# Side-chain choices in a nanobody against a periplasmic binding protein

The target was a substrate-binding periplasmic protein from an uncultured Cloacibacillus species. Its site combined loop and strand segments with neighbouring helices, and presented both nonpolar and charged side chains. Nothing was measured at the bench: all structures and outcomes here were computed predictions.

Target sequence: MKRFFAAIAAALTLFAAGGAEAAALRVGTDADFQPYEYYREGDGAFTGFDVELMEELAKLMGYDGVEFVEVSFHDLLGGLNEDKYDAAIAALIVTAERRHEADFSVPYAEDHTVTVTVTGRAAPVGKNMKTVTEKGTTHMVFAQQNYAQQGEIIVADNIKQAVDLIFAGKAGRAVTSKLSARYLIENVYDGRLVITSEDGVAQPLAIAVRKGNAELLDKINDALARYKESGAYDKLYAKYFGADK

Starting nanobody: QVQLVESGGGLVQAGGSLRLSCAASGLTYWTYSMAWFRRAPGKEREFVAAIILFFGTTNYADSVKGRFTISRDHAKNTVSLQMNSLRPEDTAVYYCAAVRILSRVILTEEEEYDYWGQGTRVTVSA

Computed backbone of the complex, before any changes:
Amino acid sequence: MKRFFAAIAAALTLFAAGGAEAAALRVGTDADFQPYEYYREGDGAFTGFDVELMEELAKLMGYDGVEFVEVSFHDLLGGLNEDKYDAAIAALIVTAERRHEADFSVPYAEDHTVTVTVTGRAAPVGKNMKTVTEKGTTHMVFAQQNYAQQGEIIVADNIKQAVDLIFAGKAGRAVTSKLSARYLIENVYDGRLVITSEDGVAQPLAIAVRKGNAELLDKINDALARYKESGAYDKLYAKYFGADK
Amino acid sequence: QVQLVESGGGLVQAGGSLRLSCAASGLTYWTYSMAWFRRAPGKEREFVAAIILFFGTTNYADSVKGRFTISRDHAKNTVSLQMNSLRPEDTAVYYCAAVRILSRVILTEEEEYDYWGQGTRVTVSA
């Protein structure tokens, strides 16, 4: 009895030691940008393109899953440098300014800045047209550069607030992500929004790590390449954004 | 060690076509952007076309839009440049270049590229 119990316990300990040492990858995000990362209506599940992508990459890297740490978007990169998490994903467009704060993976998606209006609303002519955009985004920079001479730039906390403001007539247009706008037009607003212009410059979305964390960055890039190679990336992309043409 | 080897250059009459190929080795294919540059006699090297291998996103110099097509072939680890409706001013040495895409999309400046091939000569006769 003791020898049999000791043999089983030794085998279980060896098996458990090999499986139980895997840790979750800690990932900062801002769960306020549908469909990249958000809480699903109905069951409240935390989900989105970035969420599912990061979970699959973590598995490929040998982690036991992902521990998401929710922070505000403007605190996201600071949290890497404070060791609150090891990586960050939040539809994060790579910019020269952001490269000073973090190192970035190869791009996992491309996006554009678009201007969105309410379908069928007459375009006002003249000065004082207000534009709404999202705080701390490259879309805010685009709006400030292109629309500030036409009227006030309203800074919203998220895309839902921005859309609410144009429906309420508090602004004439919203400036936001092309991929998010396409998703919302098709799946949330039933065609009551329309894209009226698109910036021709593609903007890379990438995963951030603390500057100098080359080991983690290499693992993320390898996992992205393997995920693309398997065909699973294209399936995930199509699930949220439709087939890429 | 990343290595890029161009092939497919040669002499062609104006209005003709030519296909260049760039064989890449020593790189993780999907993590790179690749481009073609060219240098005409007495001129500086100029951008022709680029592709982000992960997405297939392309960009072209205005002088070649509609005539040249950059494409990828992951199975062969290559990038190709199909050059149609060739003109005498397309005469140049064509270079393949690569950079690991970490922060930039569609780079058009030669200083942004880390790896270069030796070049292949294209001569377009009148």

Residues were numbered sequentially along each chain, without an antibody numbering scheme. Each variant was made from the current lead, the best design up to that point, and compared with it.

## 1. Arg100 to His

Arg100, in the nanobody's CDR3 loop, grazed the target's Val106, Asp218 and Asn221. With histidine in its place, predicted affinity rose, and the variant became the current lead.

His100 only brushed Val106, but nearby the backbone of binder Leu102 gained a hydrogen bond to target Arg99, and binder Arg104 settled against target Pro204. The shorter side chain may have helped indirectly, by letting the loop sit differently.

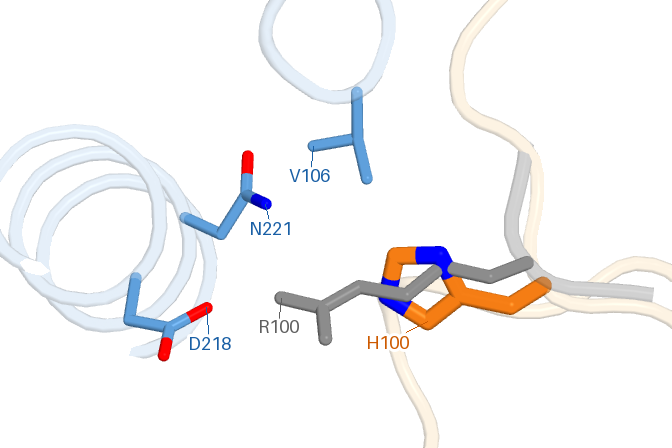
Arg100 to His beside target Val106, Asp218 and Asn221, with the old side chain gray, the new one orange and target residues blue. These views use one predicted model apiece and draw its polar contacts as dashes; a bond that most other predictions lack is treated as absent in the text.

## 2. Ile101 to Leu

Ile101 of CDR3 rested on the ring of target Pro107. Leucine raised predicted affinity and was carried forward.

Leu101 met the same proline, while the hydrogen bond from binder Leu102 to target Arg99 disappeared. These contacts did not explain the gain, although moving the side-chain branch away from the backbone may have eased the fit.

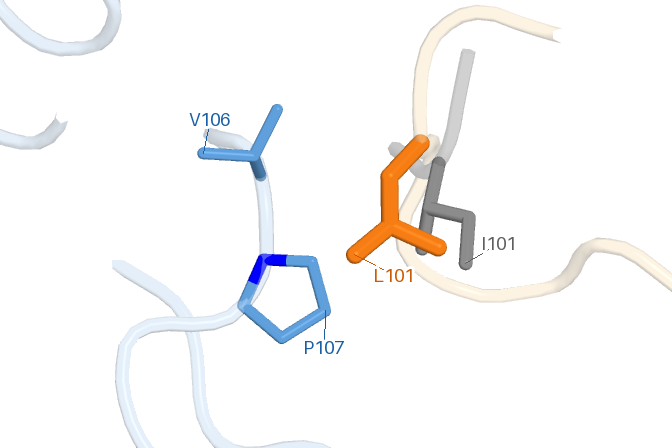
Ile101 to Leu, with target Val106 and Pro107.

## 3. Leu101 to Lys and Arg104 to Trp

In CDR3, Leu101 lay against target Pro107, while Arg104 now skimmed target Val94, Thr95, Ala96 and Arg99. Mutating both made predicted affinity fall sharply, and the lead was kept.

The variant could not be placed reliably on the target. Lysine may have put a charge on a nonpolar contact, or tryptophan may have crowded the loop, but their effects could not be separated.

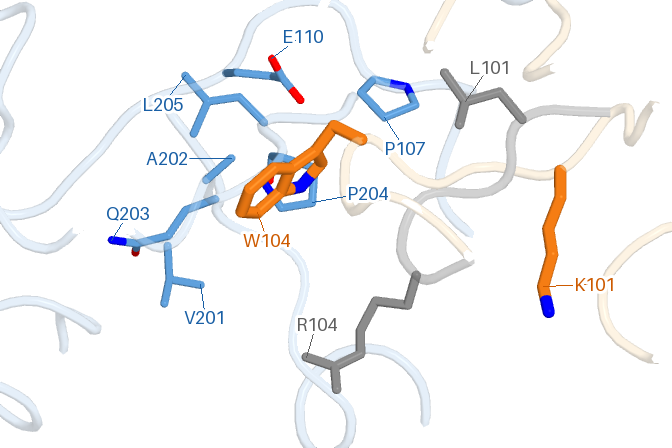
Leu101 to Lys and Arg104 to Trp, laid onto the earlier pose near target Pro107, Glu110 and Val201 through Leu205.

## 4. Trp30 to Ser and Ser103 to Gly

Trp30 of CDR1 covered Ala225, Lys228 and Glu229 on a target helix and hydrogen-bonded to the glutamate. Ser103 of CDR3 touched target Val94. A large fall in predicted affinity followed the double mutation, which was discarded.

No dependable binding arrangement emerged. Losing the broad indole ring was a plausible cause, though glycine could also have loosened CDR3.

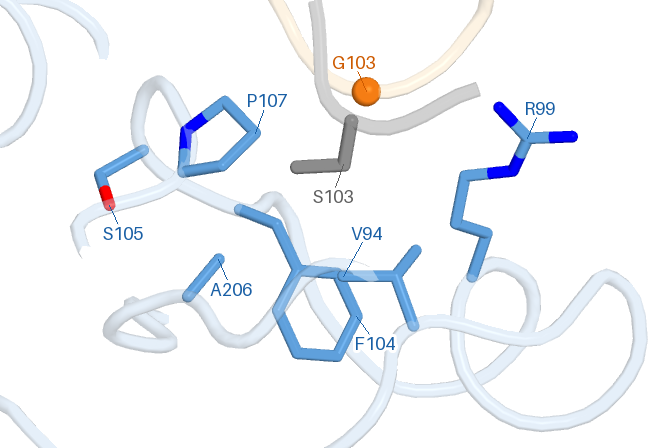
Ser103 to Gly, overlaid on the earlier pose among target residues including Val94, Arg99 and Phe104.

## 5. Thr31 to Met and Leu102 to Phe

Thr31 of CDR1 contacted target Val106, whereas Leu102 of CDR3 had no consistent partner. Predicted affinity was essentially unchanged by the pair, so neither mutation was retained.

Met31 reached target Ala225 as well as Val106, but binder Trp30 lost its own contact with Ala225, and Phe102 found nothing steady to rest on. One contact may simply have replaced another.

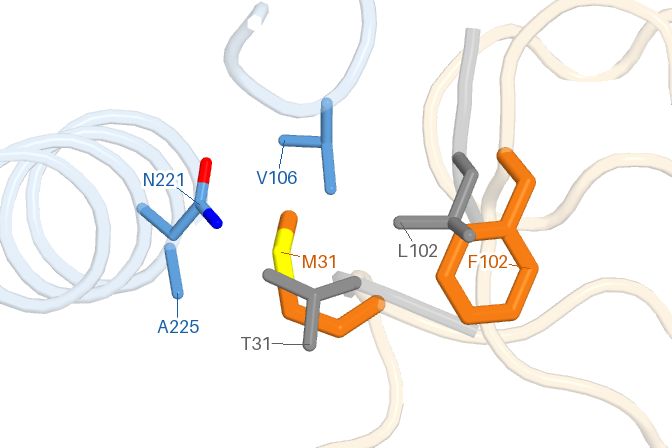
Thr31 to Met and Leu102 to Phe, with target Val106, Asn221 and Ala225.

## 6. Leu101 to Phe

The binder's Leu101, seated on target Pro107, was exchanged for an aromatic residue. Predicted affinity fell, and leucine stayed.

Phe101 still lay on the proline but gained no other partner. Aromatic rings often stack well on proline, yet this spot seemed to suit the smaller, more adaptable leucine.

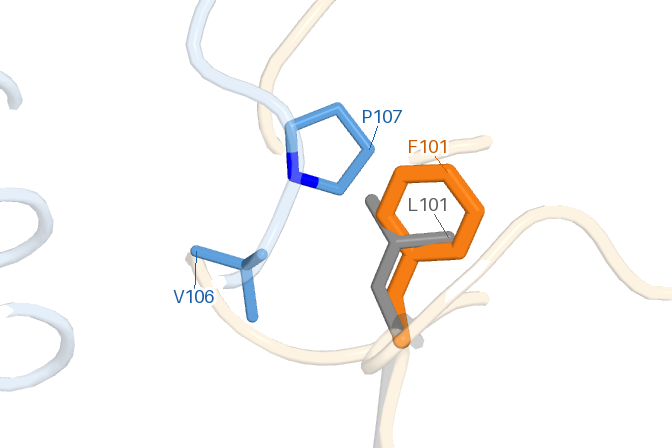
Leu101 to Phe beside target Val106 and Pro107.

## 7. Thr31 to Pro

This mutation replaced the CDR1 threonine that touched target Val106. It lowered predicted affinity steeply and was not kept.

The modelled complex was too uncertain to interpret. Proline restricts the backbone and lacks an amide hydrogen, so it may have distorted the loop that also carried Trp30.

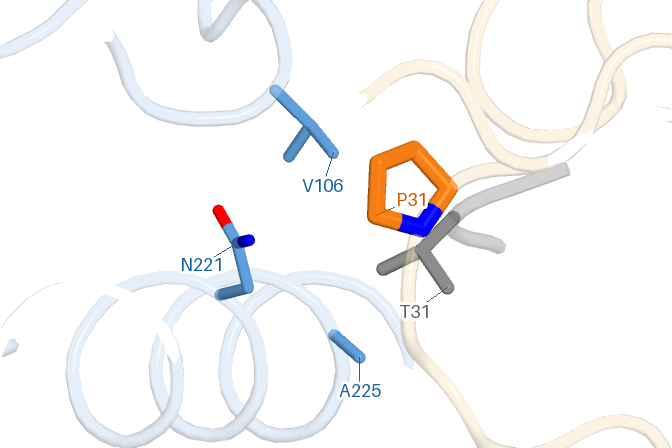
Thr31 to Pro, placed on the earlier pose with target Val106, Asn221 and Ala225.

## 8. Phe55 to Pro and Leu102 to Ile

Phe55 of CDR2 stretched along target Pro107, Tyr108, Ala109 and Glu110, while binder Leu102 still lacked a stable contact. Predicted affinity fell far below that of the current lead, which stood.

No trustworthy placement was found. Suspicion fell mainly on Pro55, which removed a well-seated ring and constrained the backbone, but a contribution from Ile102 could not be excluded.

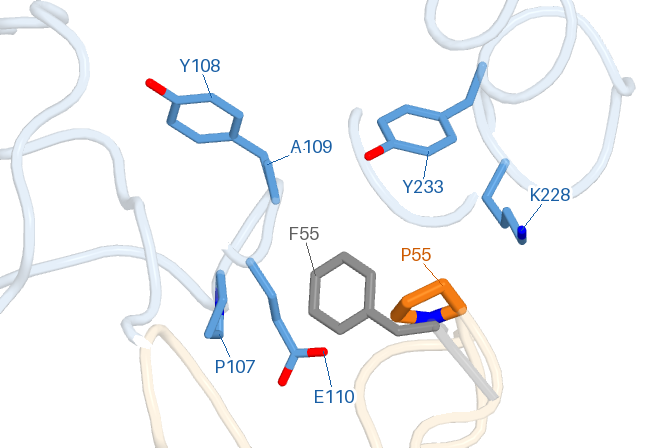
Phe55 to Pro, superimposed on the earlier pose with target Pro107 through Glu110, Lys228 and Tyr233.

## 9. His100 to Ile

The binder's His100 made only glancing contact with target Val106 and Asn221. Isoleucine brought a large fall in predicted affinity, so histidine remained.

The variant's position on the target was unresolved, and such light contacts hardly explained the loss. Arginine and histidine, both polar and unbranched at the beta carbon, had been accommodated, suggesting that isoleucine disturbed the shape of CDR3.

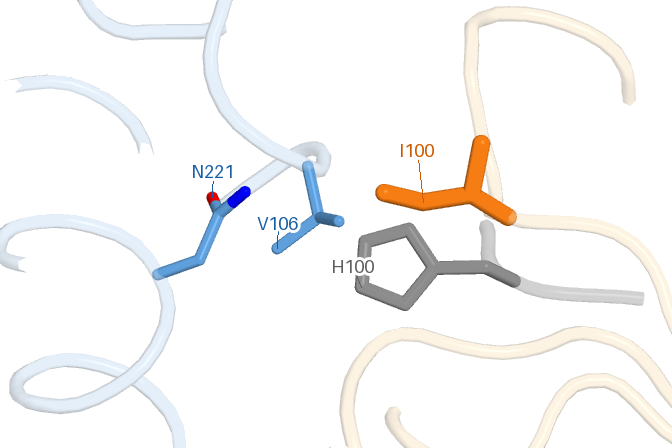
His100 to Ile near target Val106 and Asn221.

## 10. Phe55 to Arg

Here the binder's Phe55, lying across target Pro107 through Glu110, was mutated alone. Predicted affinity fell heavily, and the variant was set aside.

Arginine might in principle have paired with Glu110, but no convincing complex appeared. A flexible, charged chain was probably a poor substitute for a flat nonpolar face on this strand.

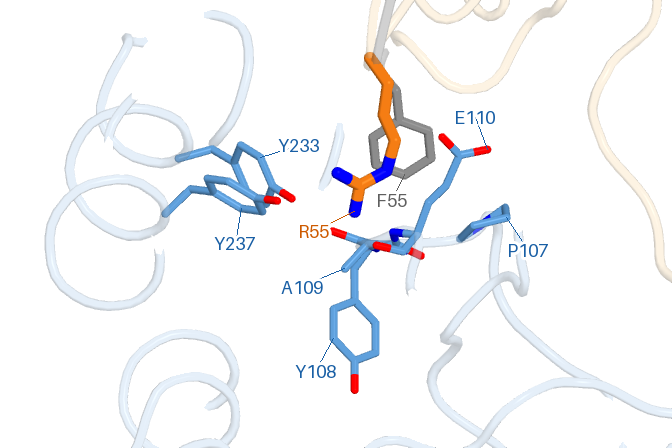
Phe55 to Arg, laid onto the earlier pose with target Pro107 through Glu110, Tyr233 and Tyr237.

## 11. Leu102 to Asp

Leu102 of CDR3, with no lasting target contact, was replaced by a short acidic residue. Predicted affinity rose, making this variant the current lead.

Asp102 lightly touched target Arg99 and Pro107. Its negative charge may have complemented the arginine, and a polar group probably suited a position where leucine had found little to bury itself against.

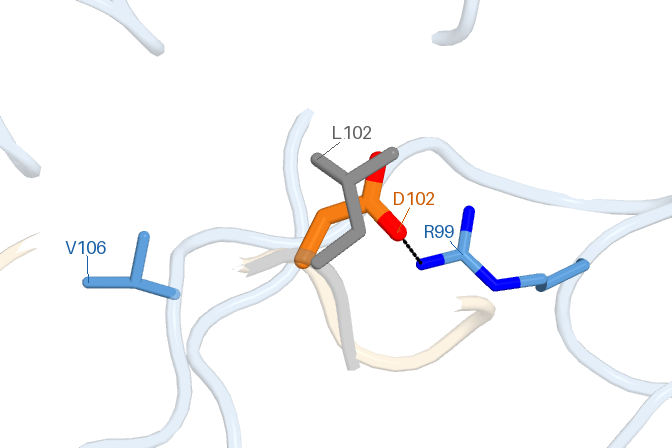
Leu102 to Asp, with target Arg99 and Val106.

## 12. Phe55 to Gly

This mutation removed the CDR2 side chain spanning target Pro107 through Glu110. The result was a steep fall in predicted affinity, and Phe55 was retained.

The nanobody adopted no credible bound position. Glycine could have made the loop too mobile, but the similar result with arginine pointed to loss of the ring as the shared cause.

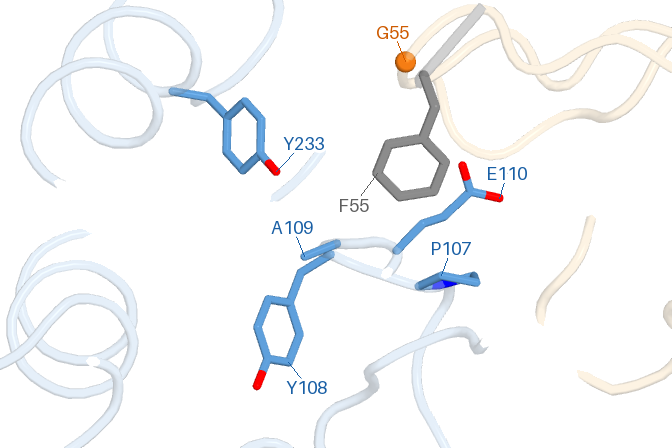
Phe55 to Gly, overlaid on the earlier pose with target Pro107 through Glu110 and Tyr233.

## 13. Leu101 to Ile and Arg104 to Met

Binder Leu101 rested on target Pro107, and binder Arg104 now pressed against target Arg99, bringing like charges together. With both mutated, predicted affinity fell sharply, and the lead was unchanged.

Ile101 contacted target Val106 and Pro107, Met104 reached target Pro107, Glu110, Ala202 and Pro204, and the backbone of binder Asp102 hydrogen-bonded to Arg99. However, the binder lost the hydrogen bonds from Trp30 to target Glu229 and from Thr57 to Glu110, along with Phe55's contact with Glu110.

The new CDR3 contacts apparently came at the expense of the other loops. Isoleucine had already ranked below leucine at position 101, so methionine could not take all the blame.

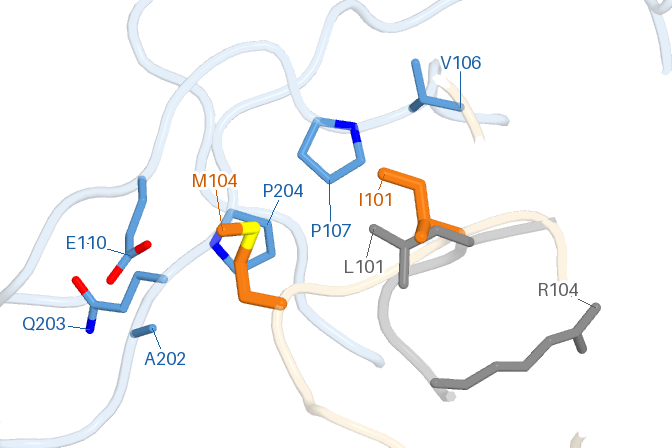
Leu101 to Ile and Arg104 to Met, with the old binder laid onto the new pose near target Val106, Pro107, Glu110 and Ala202 through Pro204.

## 14. Thr31 to Leu and Asp102 to Glu

Binder Thr31 lay against target Val106, and binder Asp102 brushed target Arg99 and Pro107. Together the mutations raised predicted affinity, and both were kept.

Leu31 bridged Val106 and the target's helical Asn221 and Ala225. Glu102 formed a backbone-to-backbone hydrogen bond with Val106, and binder Ser103 gained contact with target Phe104. Fuller CDR1 packing, better CDR3 seating or both could have been responsible, since neither mutation was tested alone.

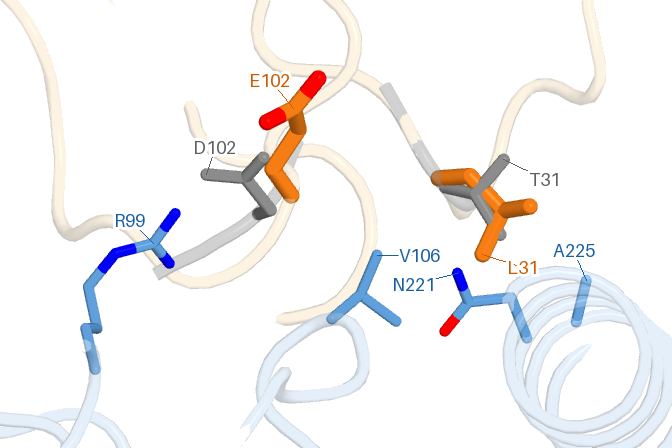
Thr31 to Leu and Asp102 to Glu, with target Arg99, Val106, Asn221 and Ala225.

## The final design

Variant 14 ranked best overall, with predicted affinity far above that of the starting nanobody and a confidently modelled interface. It differed from the start at Leu31, His100, Leu101 and Glu102.

Final nanobody: QVQLVESGGGLVQAGGSLRLSCAASGLTYWLYSMAWFRRAPGKEREFVAAIILFFGTTNYADSVKGRFTISRDHAKNTVSLQMNSLRPEDTAVYYCAAVHLESRVILTEEEEYDYWGQGTRVTVSA

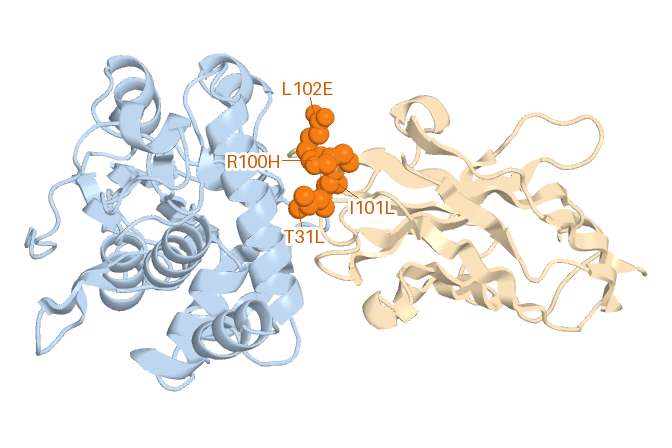
The whole final complex, with the target pale blue, the binder pale orange and side chains that differ from the start as orange spheres.

## What the predictions favored

The favored interface rested on aromatic residues in CDR1 and CDR2. Trp30 covered the target helix and hydrogen-bonded to its Glu229, while Phe55 lay along target Pro107 through Glu110. Phe54 met target Leu224, Lys228 and Tyr233, and Thr57 added a hydrogen bond to Glu110, although neither was varied.

Around this core, the predictions favored leucine over isoleucine or phenylalanine at binder position 101, histidine at 100, and an acidic residue at 102. Leucine at 31, in combination with Glu102, suited the space between the target's Val106 and its helix.

The predictions disfavored removing the ring at binder position 55, proline at 31 and isoleucine at 100. They also disfavored shrinking Trp30 and Ser103 together, or replacing Leu101 and Arg104 together. Extra CDR3 contacts appeared worthwhile only when CDR1 and CDR2 kept theirs.